Researcher: The target is bacterioferritin from Rikenellaceae: MEEKSQNKFQESIDLLNDAIAKEIATSMQYMYFHVRFEDAGYEYLSRMMRQISIAEMHHIEEFSERIMYLQGDVDMNPAFKTRQIHDVQEGLKFCMELEANTIESYNMASRTASEHKDAVTHKLFQDTIVEEEQHHDLFRTELQNFIDYGPKEYLLMQSIAGSKANSKKAGHPEMYKEED

The starting binder is: NLTKRDLELMIKVIQELIEESEEEAKKGSSPKTAVMIKFLEPQLPVLKEMLEEVKEEEEEEEEEE

This is the structural model for those sequences.
């Protein structure tokens, strides 16, 4: 306990840098999907990926600001290389699983921060988990829609929504539900 | 790994985000804007180096034919 530590909150700083590494890698992964979906004309998926990628970038900002307040050093190295995934269904599954893994990691980080009596870092991870759960639910919903409608119908709806429908309403399932 | 087109599009989007962040900074300096730029700027040389490697591979294949 009486070890010579240069920073009382070094455990929190390490947790935050581990999180930043995941957020950098995740934001770049989602940017890759954004450009792939945009190029393919899947406008709703493209916009969703861009928005979530930017949200992850904001998490990097929040974690970095906390580290700087704690007088730590911010490390901007990604945790993994961007994966090239061409199949839409596989990509959605990968994103859903990536969010689930992040949620698990941040739950552990939140608990550790609390154990080291860092209430602000504990709360920061809690708030971030709420956002990651929303991302996970978005990927889960789109993956389920893909499965329910099949690749042809799902991707056609994505292409039509990009050319004709307001992007705010993901027109794929609701467009086809207006049948008798 | 990533294709030439993927890299070109990612570079374009990252450059656009940097420009947006710089314009927001002109309206009022913000620590959040500065961190965003600090995150995004290092990504460009990494992506550009990957793009050059892909271009060199394509040029070598064309010369061997």
């Amino acid at each position: 306990m009486e070890e010579k530590s240069q920073n009382k909150f070094q455990e929190s700083i390490d947790l935050l840098n581990d999180a930043i590494a995941k957020e950098i890698a995740t934001s770049m992964q989602y940017m890759y999907f954004h450009v792939r979906f945009e190029d393919a004309g899947y406008e709703y998926l493209s916009r969703m990926m861009r928005q979530i990628s930017i949200a992850e970038m904001h998490h990097i900002e929040e974690f970095s600001e906390r580290i700087m307040y704690l007088q730590g050093d911010v490390d901007m190295n990604p945790a993994f290389k961007t994966r090239q995934i061409h199949d839409v269904q596989e990509g959605l599954k990968f994103c859903m699983e990536l969010e689930a893994n992040t949620i698990e990691s941040y739950n552990m980080a939140s608990r550790t921060a609390s154990e080291h009596k860092d209430a602000v870092t504990h709360k920061l991870f809690q708030d971030t988990i709420v956002e990651e759960e929303q991302h996970h639910d978005l990927f889960r919903t789109e993956l389920q829609n893909f499965i329910d409608y099949g690749p042809k119908e799902y991707l056609l709806m994505q292409s039509i929504a990009g050319s004709k429908a307001n992007s705010k309403k993901a027109g794929h399932p609701e467009m086809y539900k207006e049948e008798d | 790994n990533l294709t030439k087109r993927d890299l070109e599009l990612m570079i374009k989007v990252i450059q656009e985000l940097i420009e947006e962040s710089e314009e927001e900074a002109k309206k009022g300096s913000s620590p959040k804007t500065a961190v965003m730029i600090k995150f995004l700027e290092p990504q460009l040389p990494v992506l550009k180096e990957m793009l050059e490697e892909v271009k060199e591979e394509e040029e070598e294949e064309e010369e061997e034919e």

Modeller: All the structures and binding outcomes here are computed rather than measured.

Researcher: What does D6K/M36I do to the starting binder?

Modeller: Predicted binding is weaker, and no reliable pose emerges. In the starting design, binder Asp6 in helix 1 forms a salt bridge with target Arg36, so lysine there may be repelled. Binder Met36 in helix 2, which lies against target Met57 and Glu61, changes too and may share the blame.

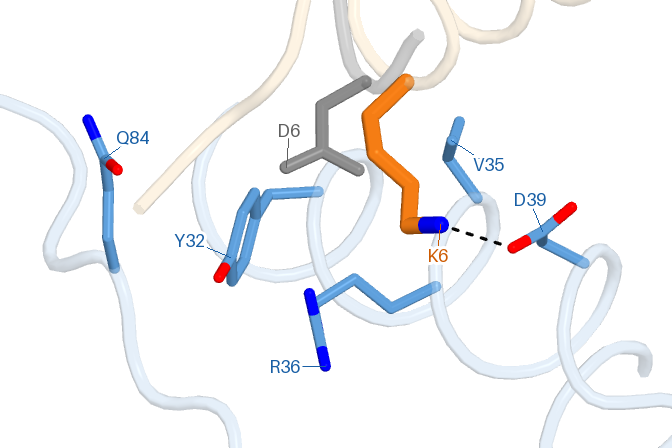
D6K near target Tyr32, Arg36 and Asp39, with the old side chain gray, the new one orange and target residues blue. Each close-up shows one of several predicted models, with close polar atoms joined by dashes; some don't hold up in repeat predictions, and the text doesn't count them.

Researcher: And V35I/K38R, both in helix 2?

Modeller: The modelled interaction gets much stronger, making this the running best. Binder Val35 touches target Glu61, while the longer isoleucine also reaches Ser64, Glu65 and Met68. Binder Lys38 has no stable partner, and arginine only brushes target Met68 and Val74. Broader packing probably helps, though the two effects can't be separated.

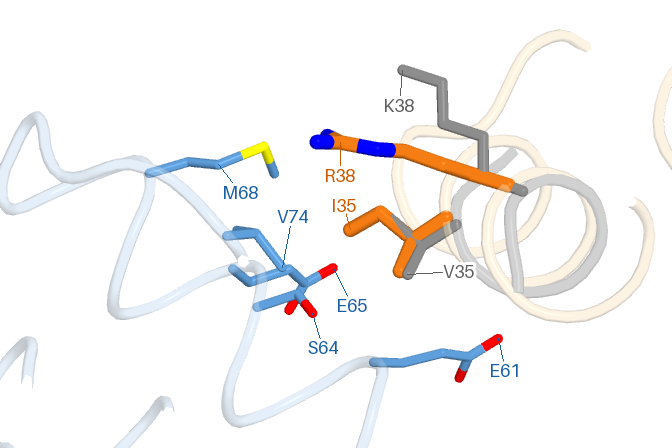
V35I and K38R with target Glu61, Ser64, Glu65, Met68 and Val74.

Researcher: What about adding P31Q/M36R to that helix?

Modeller: Predicted binding is much stronger, and both replacements join the running best. Where binder Pro31 grazes target Glu65, glutamine hydrogen-bonds to it and rests against Met68. Binder Arg36 gives up methionine's contact with target Met57 but forms a salt bridge with Glu61, while binder Lys32 gains one with Glu65. This acidic patch appears to suit hydrogen-bond donors and positive charge.

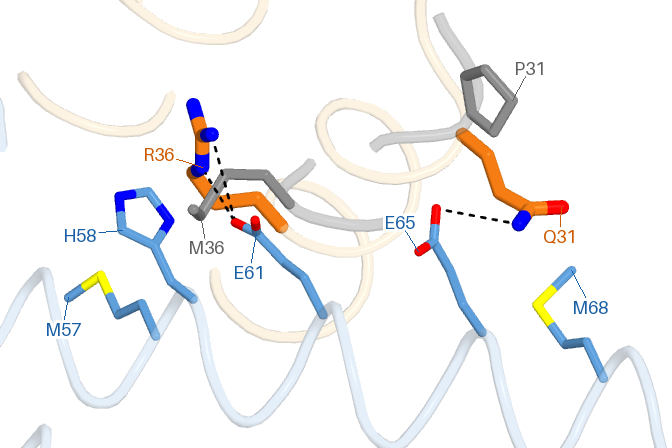
M36R and P31Q with target Met57, Glu61, Glu65 and Met68.

Researcher: How does I14A/R36Y compare?

Modeller: It is predicted to be very harmful. In helix 1, alanine loses binder Ile14's contact with target Met28. Tyrosine lies against target Ile54 and Met57 but gives up the salt bridge to Glu61. Binder Arg38 takes over that pairing, apparently without making up for the losses.

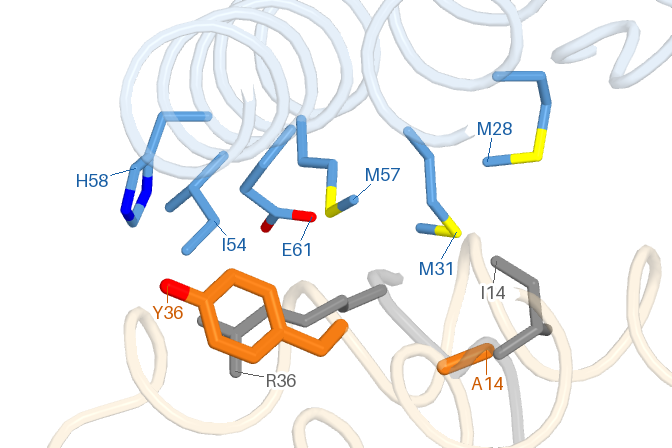
R36Y and I14A with target Met28, Ile54, Met57 and Glu61.

Researcher: Suppose the design carries L9I/F39K, one in each helix.

Modeller: Predicted binding is far weaker, with no dependable pose. In the running best, binder Leu9 meets target Val35 and Asp39, and binder Phe39 sits among target Met57, Ile60 and Met76. Burying a charge in that hydrophobic patch is the likelier problem.

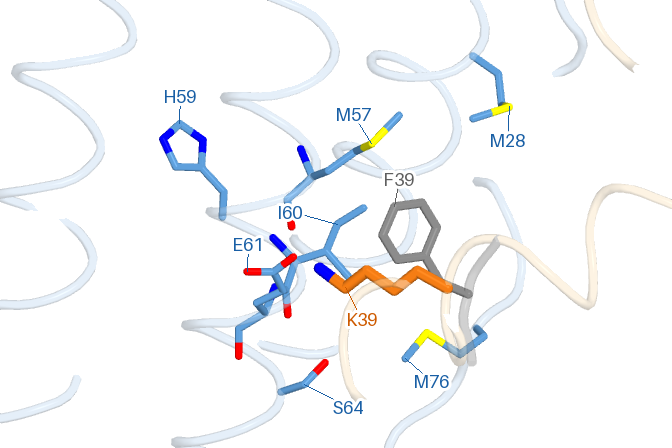
F39K, laid onto the earlier design's pose, near target Met57, Ile60 and Met76.

Researcher: Near the N-terminus, what comes of L2I/R5K?

Modeller: The modelled interaction gets much weaker. In the binder's opening loop, isoleucine keeps Leu2's contacts with target Tyr32 and Gln84 and adds a backbone hydrogen bond, but loses Thr82. Binder Lys5 preserves arginine's salt bridge to target Asp39, although binder Asp6 now sits near that like charge. These modest shifts don't fully explain the drop.

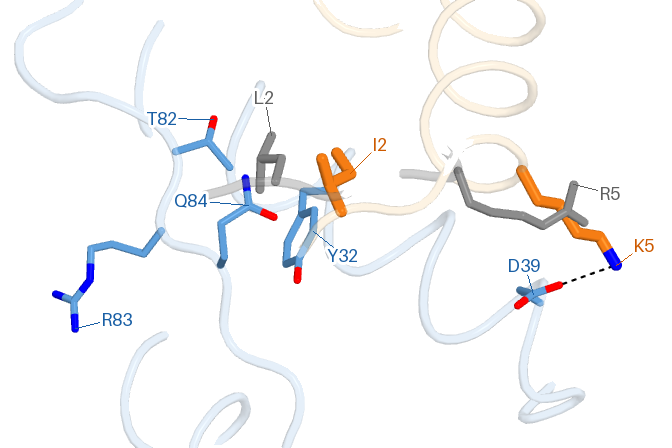
L2I and R5K with target Tyr32, Asp39, Thr82 and Gln84.

Researcher: What happens with T3S/R38K/Q43M?

Modeller: Together they are predicted to be very harmful, and the pose is uncertain. In the running best, the binder's loop residue Thr3 skims target Gln84, and Gln43 in helix 2 touches target Met28. Binder Arg38 by now hydrogen-bonds to the backbone of target Val74 and lies along Met76. Lysine may reproduce that poorly, but no single cause is isolated.

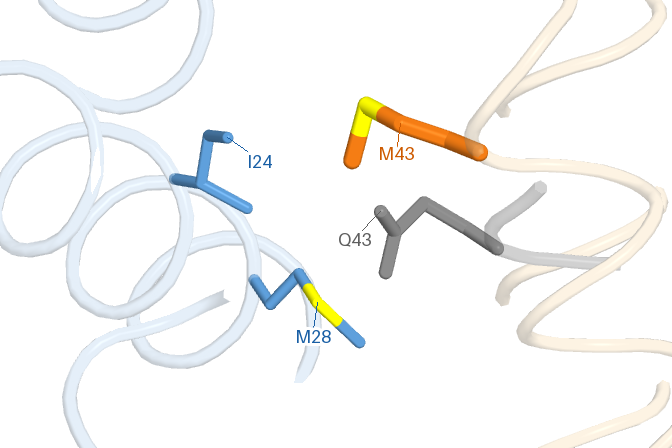
Q43M beside target Ile24 and Met28.

Researcher: And L40V/Q43H in helix 2?

Modeller: Predicted binding is much weaker, without a trustworthy pose. Valine may be too short to keep binder Leu40's contact with target Met57, and a rigid histidine ring may fit against target Met28 less well than Gln43 does.

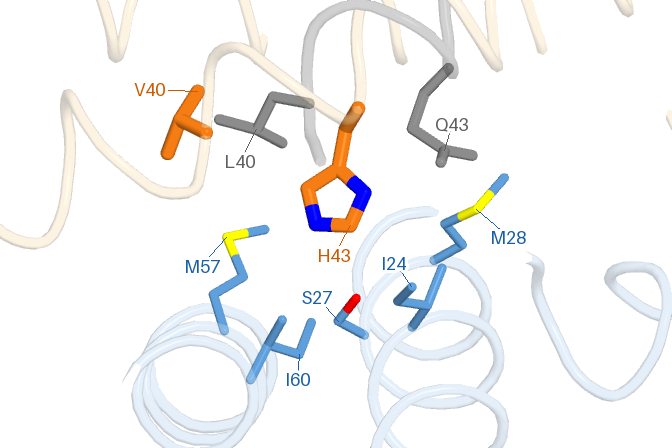
Q43H and L40V with target Ile24, Met28 and Met57.

Researcher: How does Q31W/R36H fare?

Modeller: The modelled interaction gets far weaker, and the binder can't be placed reliably. These replacements remove the side chains that hydrogen-bond to target Glu65 and pair with Glu61. Bulky tryptophan and short, mostly neutral histidine are probably poor substitutes.

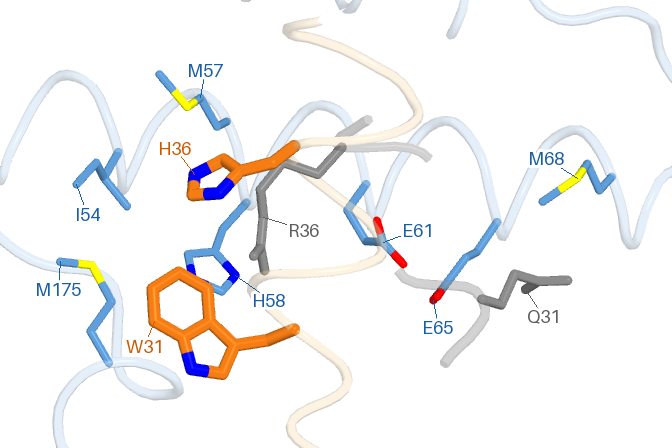
R36H and Q31W with target Glu61, Glu65 and Met68.

Researcher: What is the effect of E20N/I35H?

Modeller: This pair is predicted to be very harmful. Binder Glu20 in helix 1 has only a glancing contact with target Arg50, which asparagine loses. Histidine stays near target Glu61, Ser64 and Glu65 but drops Ile35's contact with Met68, and binder Arg38 loses its bond to target Val74. That suggests position 35 prefers an aliphatic side chain.

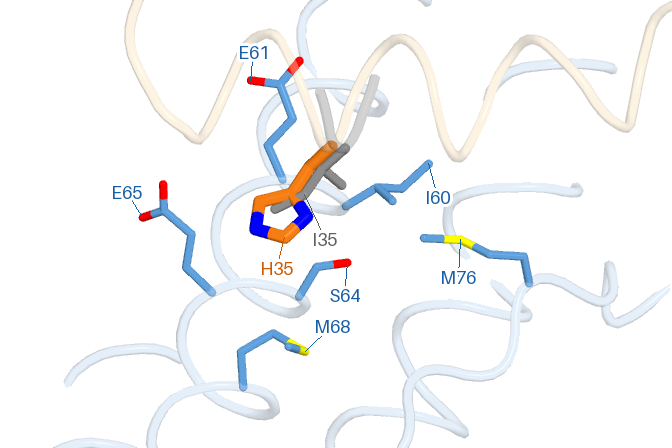
I35H with target Glu61, Ser64, Glu65 and Met68.

Researcher: And the hydrophobic replacements I14F/R38L?

Modeller: Predicted binding is much weaker. Phenylalanine keeps binder Ile14's contact with target Met28 and adds Met31. Leucine, however, cannot donate Arg38's hydrogen bond to the target Val74 backbone, and binder Gln31 loses its bond to target Glu65. Those losses plausibly outweigh the extra packing.

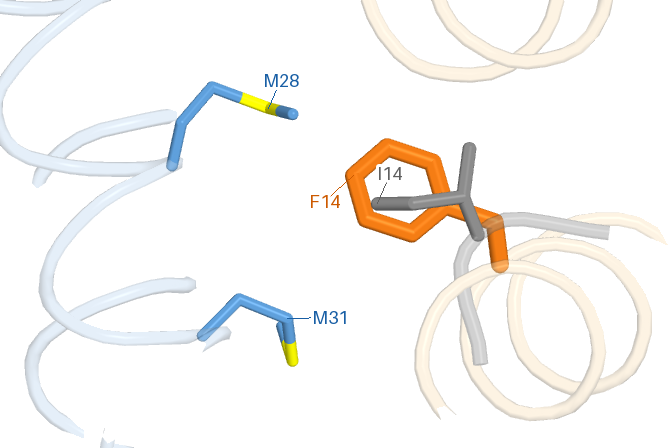
I14F beside target Met28 and Met31.

Researcher: What does L17I/K32I give?

Modeller: The modelled interaction gets much weaker. In helix 1, binder Leu17 rests on target Met57, whereas isoleucine only grazes it and nearby residues. In helix 2, replacing Lys32 removes a salt bridge to target Glu65, and binder Gln31 lets go of that glutamate too. Either change could be costly.

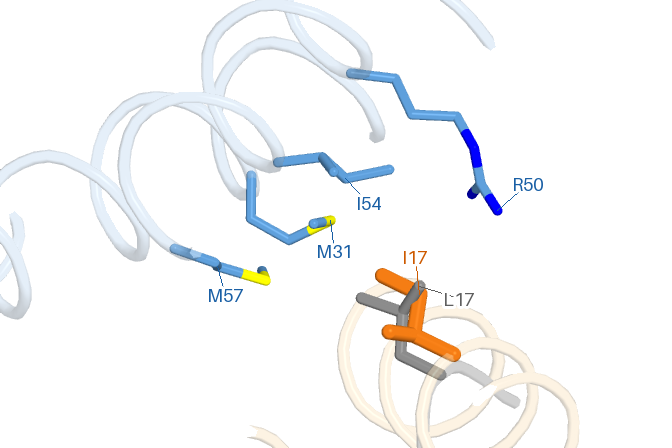
L17I with target Met31, Arg50, Ile54 and Met57.

Researcher: How about R36G/F39Y?

Modeller: It is predicted to be very harmful, with no convincing pose. Glycine removes the salt bridge to target Glu61 and may loosen helix 2. Tyrosine would bring a polar hydroxyl toward target Met57, Ile60 and Met76, where it may lack a partner.

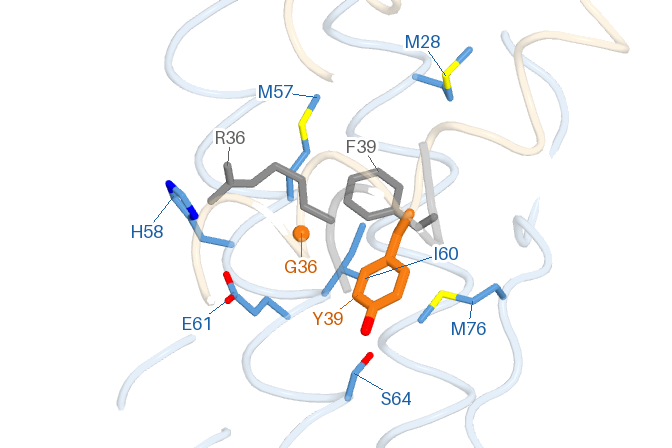
F39Y and R36G with target Met57, Ile60, Glu61 and Met76.

Researcher: And F39L/V46I?

Modeller: Predicted binding is stronger, so this becomes the running best. Leucine keeps binder Phe39's contacts with target Met57, Ile60 and Met76, while position 46, further along helix 2, makes no lasting contact as either residue. Binder Arg36 gains contact with target Met57 and a hydrogen bond to His58. Perhaps the smaller leucine lets the helix settle better.

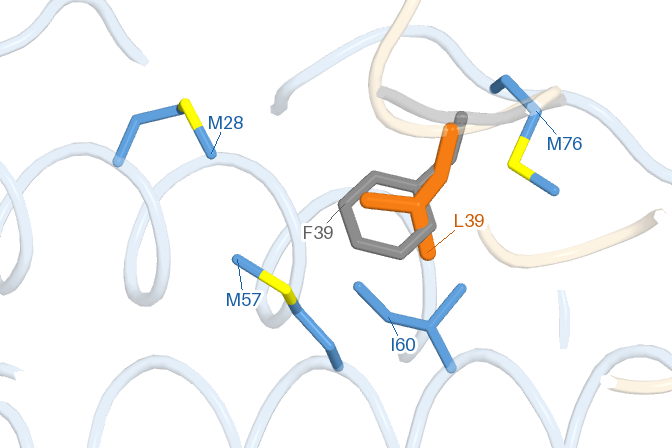
F39L with target Met57, Ile60 and Met76.

Researcher: What about R5H/E24K in helix 1?

Modeller: They are predicted to be harmless but bring no gain, so the running best stays. Binder His5 hydrogen-bonds to target Asp39 in place of arginine's salt bridge, which seems to suffice. Position 24 has no regular target partner with either charge.

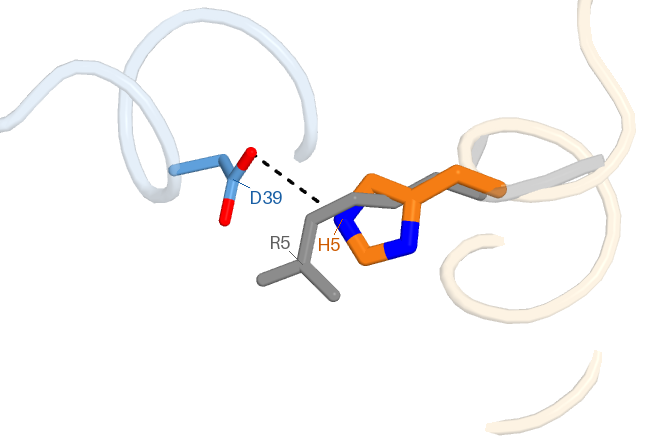
R5H beside target Asp39.

Researcher: What does E41K/P42R/Q43I do in helix 2?

Modeller: The trio is predicted to be helpful and enters the running best. Binder Pro42 has no steady partner, whereas arginine lies against a target loop, hydrogen-bonding to the Met76 backbone and to Asn77. Binder Ile43 keeps glutamine's contact with target Met28, and position 41 stays uninvolved. Binder Ile46 now reaches target Pro78, though binder Arg36 loses its bond to target His58. The new hold on the loop is a plausible source of the gain.

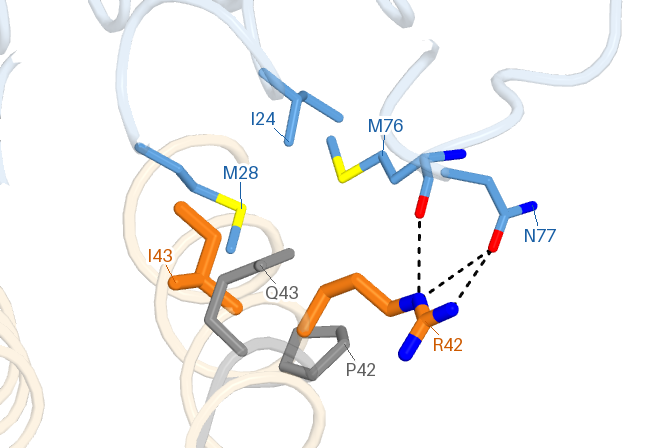
Q43I and P42R with target Ile24, Met28, Met76 and Asn77.

Researcher: And N1M/L9K/K26R?

Modeller: Predicted binding is about the same, and the running best is unchanged. The binder's first residue bonds to target Gln84 through its backbone, which methionine preserves. Binder Lys9 keeps leucine's contacts with target Val35 and Asp39 and adds a salt bridge to the latter, without evident benefit. Position 26, in helix 1, makes no stable contact either way.

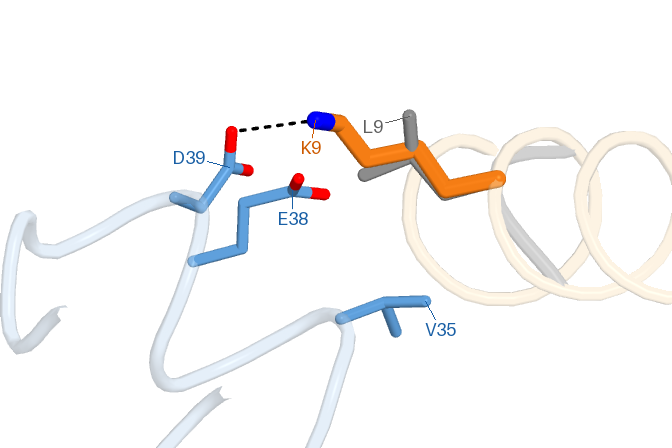
L9K beside target Val35, Glu38 and Asp39.

Researcher: What follows from Q31N/L40I?

Modeller: The modelled interaction gets weaker, so neither is kept. The shorter asparagine only just reaches target Glu65, losing Gln31's hydrogen bond and its contact with Met68, and binder Lys32 loses its salt bridge. Isoleucine also drops Leu40's contact with target Met57. Reach and shape seem to matter even between similar residues.

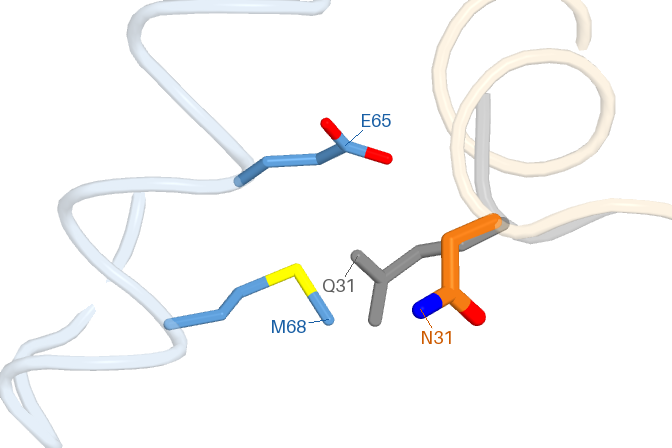
Q31N beside target Glu65 and Met68.

Researcher: Which design is best overall?

Modeller: The one carrying P31Q/V35I/M36R/K38R/F39L/E41K/P42R/Q43I/V46I, with a confidently modelled interface and much stronger predicted binding than the start: NLTKRDLELMIKVIQELIEESEEEAKKGSSQKTAIRIRLLKRILPILKEMLEEVKEEEEEEEEEE

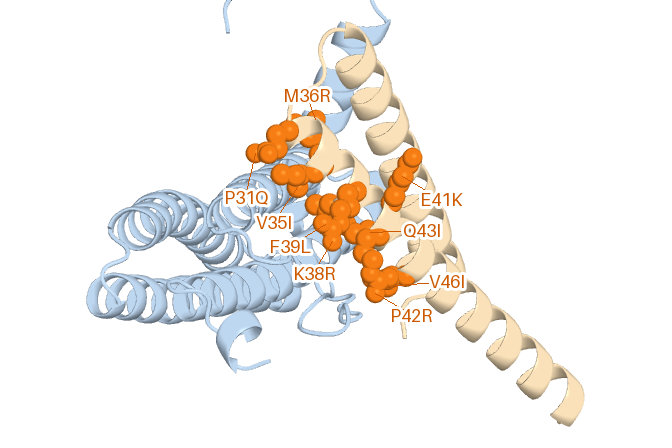
The final complex, with the target pale blue, the binder pale orange and the side chains that differ from the start as orange spheres.

Researcher: So what does this target want from a binder?

Modeller: Most replacements come in groups, so individual preferences are inferences. The predictions favor a hydrophobic core: binder Leu17, Leu39, Leu40 and Ile43 over the patch formed by target Ile24, Met28, Met57, Ile60 and Met76, with binder Ile35 reaching target Met68. Beside it, they favor long polar or positive side chains: binder Gln31, Lys32 and Arg36 for target Glu61 and Glu65, and binder Arg38 and Arg42 for the target loop from Val74 to Asn77.

At the other end, the best design keeps binder Leu2 and Met10 against target Tyr32, and binder Asp6 paired with target Arg36. Binder positions 1, 5, 9, 24 and 26 tolerate some change. The predictions argue against charged or polar groups at binder position 39, rings at 35 and 36, a shorter or much bulkier residue at 31, and giving up arginine at 38. Even swapping leucine for isoleucine at 2, 17 or 40 calls for caution.